How does a small helical protein hold on to a surface made of loops, where aromatic rings lie among charged and polar groups? Covering a ring frees it from water, but covering its polar neighbours has a cost unless they find new partners. That was the problem posed by our target, a low-complexity protein from Bacteriovoracales.

Here is the target sequence, possibly one domain of the protein: MNTENQTFTAIKQKAEQRINLRNSTTLRLISSSDLSESSFDNSNMDRLHIKDSNLSSADFRKCNMKDAQFQFSNFDQANFEWSNLGNNQFHRTNLKDANLEFTNLSESNFTECTLNRTNFRWAGLKGARFISCNLSEADFSNTDISTAKFENCNLKGAKFNINTKLPFLKEKAIGFGMNFIGIQ

We began with this 70-residue minibinder: MLSPQEQELLERMKKSAEKQGADGEEFEKYLLKKHEELKETGKKFDFFEIQDYWRDAFQDFMAEKEKEKQ

The predicted pose of the binder on its target:
Amino acid sequence: MNTENQTFTAIKQKAEQRINLRNSTTLRLISSSDLSESSFDNSNMDRLHIKDSNLSSADFRKCNMKDAQFQFSNFDQANFEWSNLGNNQFHRTNLKDANLEFTNLSESNFTECTLNRTNFRWAGLKGARFISCNLSEADFSNTDISTAKFENCNLKGAKFNINTKLPFLKEKAIGFGMNFIGIQ
Amino acid sequence: MLSPQEQELLERMKKSAEKQGADGEEFEKYLLKKHEELKETGKKFDFFEIQDYWRDAFQDFMAEKEKEKQ
Repeated sequence: MNTENQTFTAIKQKAEQRINLRNSTTLRLISSSDLSESSFDNSNMDRLHIKDSNLSSADFRKCNMKDAQFQFSNFDQANFEWSNLGNNQFHRTNLKDANLEFTNLSESNFTECTLNRTNFRWAGLKGARFISCNLSEADFSNTDISTAKFENCNLKGAKFNINTKLPFLKEKAIGFGMNFIGIQ
Repeated sequence: MLSPQEQELLERMKKSAEKQGADGEEFEKYLLKKHEELKETGKKFDFFEIQDYWRDAFQDFMAEKEKEKQ
């Protein structure tokens, strides 16, 4: 058998782009690794810990990553579409241009994260917290962020549409520099 | 009968399933069956609660289709 469908419980100090880790059910730790453009889609990785790693442009679609911790890591342009990221901790993590469309992010905490132009469309964000995050131009269209908390965040250019439920008055959102993009 | 928001979400979900190699009509039947089961509980759900439930259903459906390929 080739390297396809390799079984790992942990990946440490590995530099291998475009590695195929799809359909994993055993992986629970990635540290100090460069796994950019790698595939993890359709994996069950609840309680996953990722630290000090580069996962830019990685494919995390349709993953269970509930109760995970992502720290000091780069997910620039990574694709999390349809993943369960509920009750997660994101700390000092770059998610710029990441696709979080249709994710479950309920009860997740983002602390000191870079979330510029992150796509949150259709994501579940009930109870989510964003503390000291850069959310400029992030897209909150079709989300209910009425129970989300934003503390010390940059929301300039962050998008919301007519279907977005805000945690503050629309006038206050405009005052933060947010961009209403759904007229009618 | 689905609300306009629910219909929009269904169409977005079908297209996503098709892009990932699944049969969109099969997904629609699966989802509508799950939606009927939800309604049979008698509990009222707002649109975003329905969206949460449907998101979980999509993930379950796609996981089962991935297993069938193995």

Its first and third helices faced the target's Trp82, Phe102 and Trp122. Every structure and binding outcome here was predicted, with no affinity measurement behind it.

## Variant 1: F48Y, R55T and A63Y

The first variant combined F48Y, R55T and A63Y, and predicted binding fell sharply. In the starting binder's third helix, Phe48 had rested against target residues 142 to 144 and Lys165, while Arg55 hydrogen-bonded to the backbone of Phe102 and Trp122. Ala63 only grazed the target's Asn42. The variant could not be placed reliably. Threonine probably lacked arginine's reach, but the blame could not be divided among the edits.

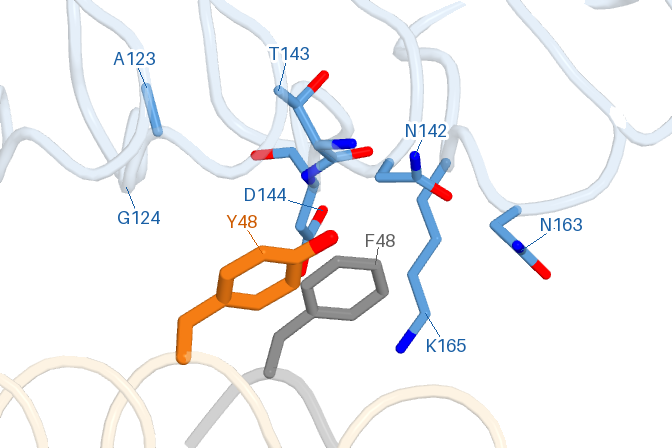
F48Y near target Asn142, Asp144 and Lys165, with the old side chain gray, the new one orange and target residues blue. The close-ups each come from a single predicted structure, whose polar contacts are dashed; the text counts only contacts that most of the models share.

## Variant 2: Q20Y

With Q20Y, the modelled interaction got stronger. Gln20, in the first helix, had hydrogen-bonded to the target's Lys62. Tyrosine instead lay against Arg61 and Glu81 and hydrogen-bonded to the latter, suggesting that a broad ring with a polar tip suited this charged patch. This became the current lead.

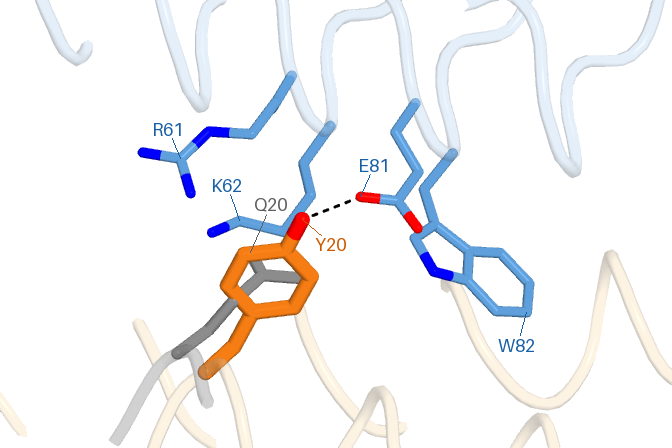
Q20Y beside target Arg61, Lys62, Glu81 and Trp82.

## Variant 3: M13R

M13R made the design far less likely to bind, by the model. The binder's Met13 had leaned on the target's Trp82 from the first helix, and with arginine no convincing arrangement emerged. Burying a charge in place of a greasy side chain was probably too costly.

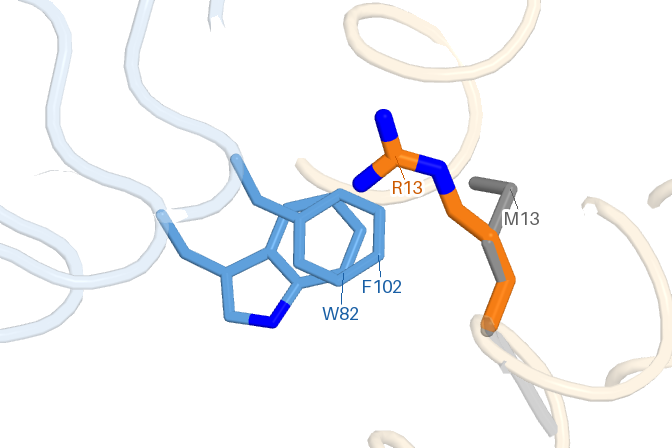
M13R, laid onto the earlier pose, with target Trp82 and Phe102.

## Variant 4: Y20K

Next came Y20K, which greatly reduced predicted binding. It removed the tyrosine that met the target's Arg61 and Glu81, and left the binder's placement uncertain. You might expect lysine to pair with Glu81, but nearby Arg61 and Lys62 may have repelled it.

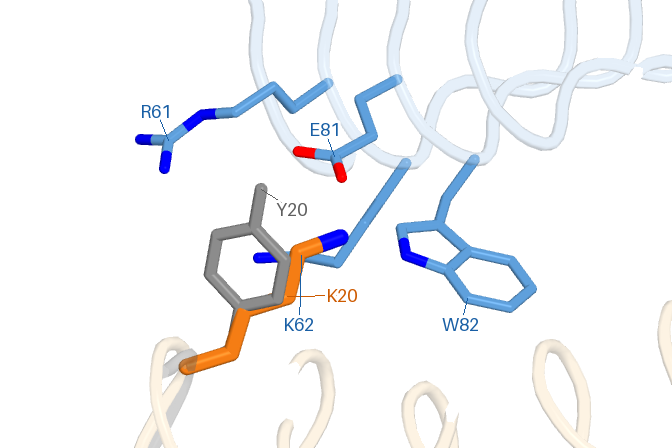
Y20K, superimposed on the earlier pose, among target Arg61, Lys62 and Glu81.

## Variant 5: E8D and F47S

Together, E8D and F47S left predicted binding about the same. Glu8 and Phe47 had touched the target's Trp122 from the first and third helices. Asp8 hardly reached it, and Ser47 made no lasting contact. Elsewhere, binder Arg12 lost its salt bridge to Glu101, while binder Gln51 gained a hydrogen bond to the Asn142 backbone, perhaps in compensation. Neither edit was kept.

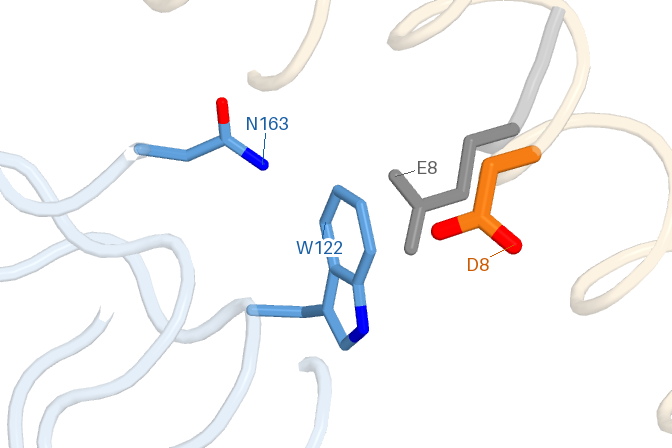
E8D with target Trp122 and Asn163.

## Variant 6: L9I and Y20R

Pairing L9I with Y20R made the modelled interaction much weaker. Leu9, in the first helix, had nestled against the target's Phe102 and Trp122, and Tyr20 against Arg61 and Glu81. There was no trustworthy new structure to inspect. The result echoed lysine at position 20, although isoleucine may have contributed.

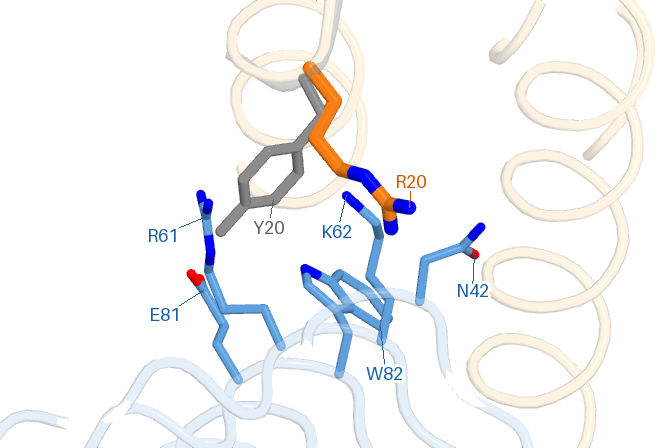
Y20R, laid onto the earlier pose, near target Arg61, Lys62 and Glu81.

## Variant 7: L9M, S16A and F58Y

After L9M, S16A and F58Y, the model found binding far less likely. Besides altering Leu9, these edits changed binder residues that had touched the target's Trp82: Ser16 lost its hydrogen-bonding hydroxyl, and Phe58 gained a hydroxyl. Without a dependable model of the complex, the cause remained open.

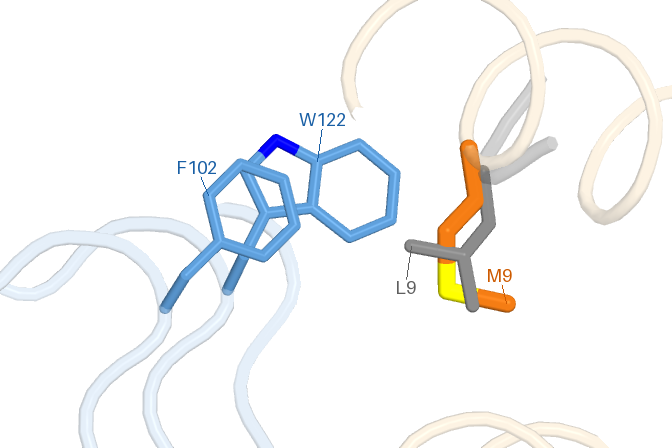
L9M beside target Phe102 and Trp122.

## Variant 8: R12V

R12V improved predicted binding. Arg12, in the first helix, had formed a salt bridge with the target's Glu101 and touched Trp122, but also sat near the positive Arg121. Valine simply rested on Phe102. Relief from repulsion, together with a nonpolar contact, plausibly outweighed the lost bridge, and Val12 joined Tyr20 in the current lead.

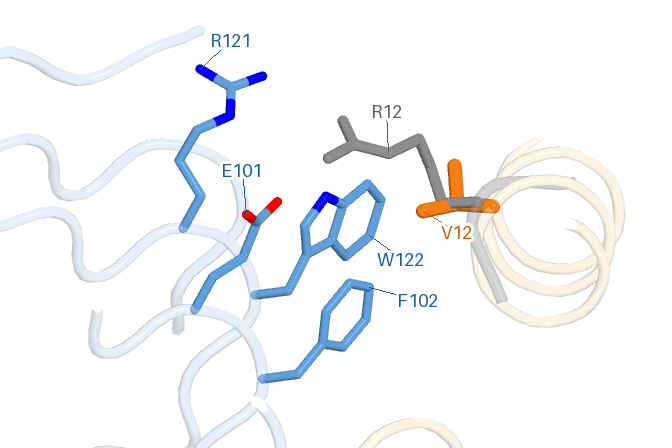
R12V among target Glu101, Phe102, Arg121 and Trp122.

## Variant 9: V12K and E66Y

The modelled interaction weakened with V12K and E66Y. Lys12 kept valine's contact with the target's Phe102 and added Trp122, while Tyr66, late in the third helix, kept Asn42 and added Asn23. Those contacts did not explain the decline, though restoring a positive charge near target Arg121 may have mattered.

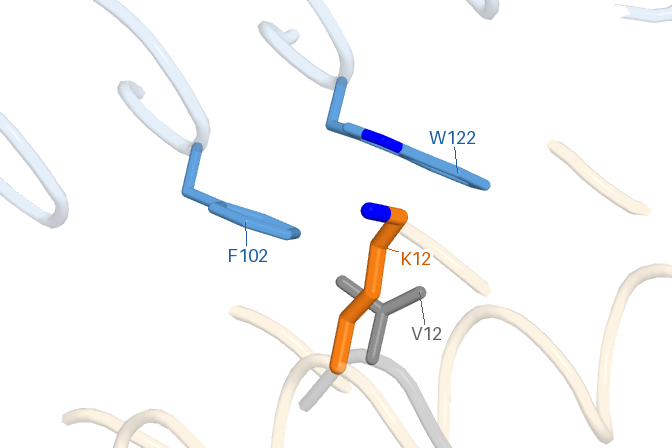
V12K with target Phe102 and Trp122.

## Variant 10: S16K, Q51R and Q59L

Carrying S16K, Q51R and Q59L, the design was more likely to bind, by the model. Where Ser16 had reached only the target's Trp82, Lys16 stretched along Trp82 and Phe102 and formed salt bridges with Glu81 and Glu101. Notice the match: a hydrocarbon stem for the rings, a positive tip for the acids.

On the third helix, Arg51 retained glutamine's hydrogen bond to the target backbone at Trp122 and also reached that of Ala123. Leu59 gave up a hydrogen bond to the Trp82 backbone and lay against Lys62. No edit could take sole credit, and all three entered the current lead.

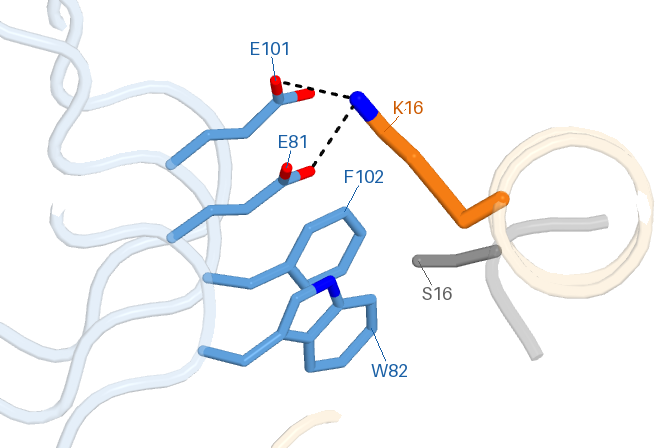
S16K among target Glu81, Trp82, Glu101 and Phe102.

## Variant 11: L31I

Predicted binding was essentially unchanged by L31I. Neither side chain at this second-helix position steadily touched the target, which probably explained the indifference. Leucine stayed.

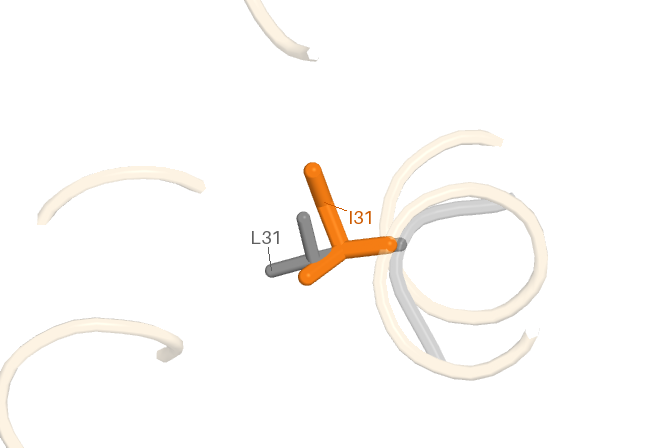
L31I, with no target residue close enough to draw.

## Variant 12: L9I

On its own, L9I reduced predicted binding. Isoleucine touched the target's Phe102 and Trp122 just as leucine had, so the partners offered no explanation. Branching closer to the backbone may have suited the helix or the rings less well.

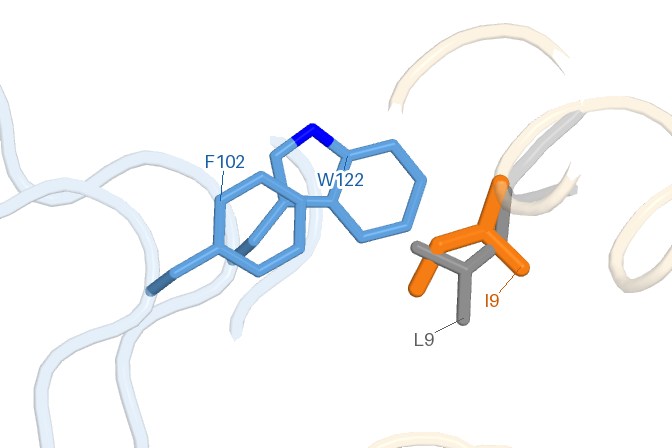
L9I beside target Phe102 and Trp122.

## Variant 13: L9F

With L9F, the modelled interaction became far weaker. Phenylalanine also kept leucine's partners, but the binder's Met13 lost contact with target Phe102. The larger ring may have crowded a space that leucine fitted closely.

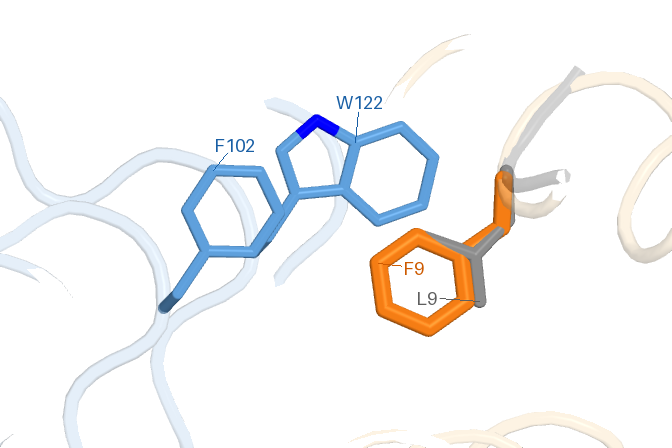
L9F beside target Phe102 and Trp122.

## Variant 14: K16Q and Y20N

K16Q and Y20N lowered the modelled likelihood of binding. Gln16 hydrogen-bonded to the target's Glu81 and Trp82 but lacked lysine's salt bridges. Asn20 hydrogen-bonded to Arg61 and Lys62, giving up tyrosine's packing and its bond to Glu81. Neutral amides apparently could not replace what was lost, though either edit might have dominated.

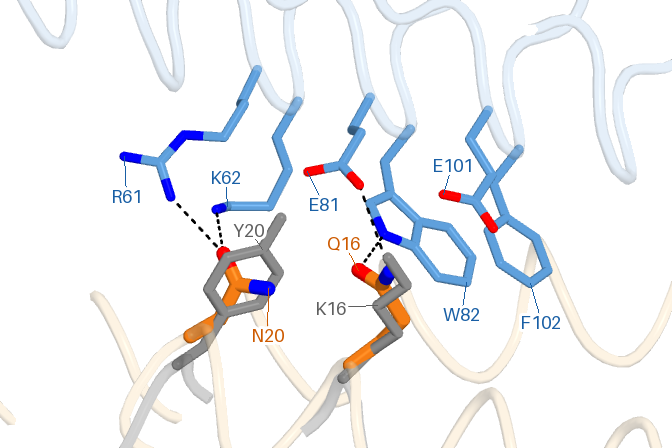
K16Q and Y20N with target Arg61, Lys62, Glu81, Trp82 and Glu101.

## Variant 15: E8F and F47L

E8F with F47L strengthened the modelled interaction. Phe8 stayed against the target's Trp122 while giving up glutamate's hydrogen bond to Asn163. Leu47 preserved phenylalanine's contact with Trp122 and added Asn163. A more hydrophobic setting for that tryptophan was a plausible reason, and the pair passed into the current lead.

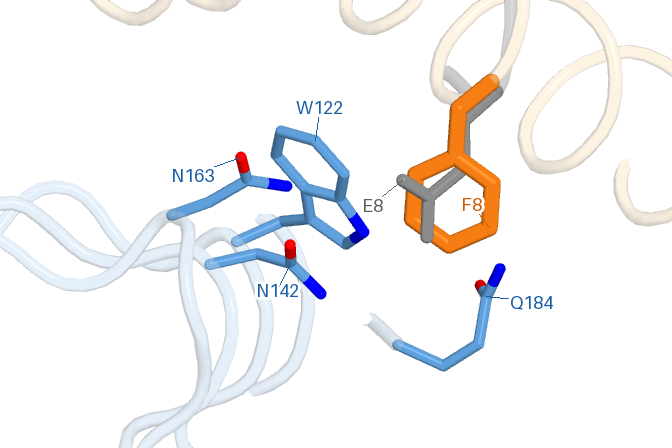
E8F near target Trp122, Asn142 and Asn163.

## What the predictions favored

That variant was the best overall, with predicted binding far improved over the start. It carried E8F, R12V, S16K, Q20Y, F47L, Q51R and Q59L.

Here is its sequence: MLSPQEQFLLEVMKKKAEKYGADGEEFEKYLLKKHEELKETGKKFDLFEIRDYWRDAFLDFMAEKEKEKQ

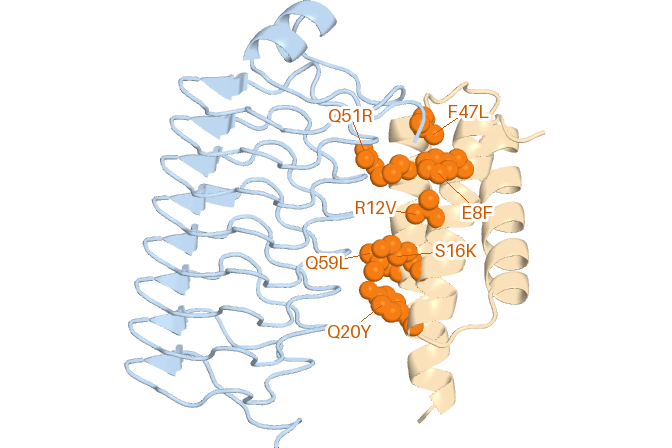
The final complex, with the target pale blue, the binder pale orange and side chains that differ from the start as orange spheres.

So what did this target want? The predictions favored nonpolar cover for its rings: binder Phe8 and Leu47 on Trp122, Val12 on Phe102, Leu9 on both, and Met13 and Phe58 on Trp82. They also favored well-placed polar tips, with binder Lys16 reaching Glu81 and Glu101, Tyr20 bonding to Glu81 and Trp82, and Arg51 and Arg55 holding the loop backbone. The binder's Phe48 and Asp46 met Lys165, by packing and a salt bridge respectively.

Single edits gave the clearest support to leucine at binder position 9, valine at 12, methionine at 13 and tyrosine at 20. The other preferences rested on combined edits or contacts alone. The predictions argued against reshaping Leu9 and against positive charge at 12, 13 or 20, even where a target acid lay nearby.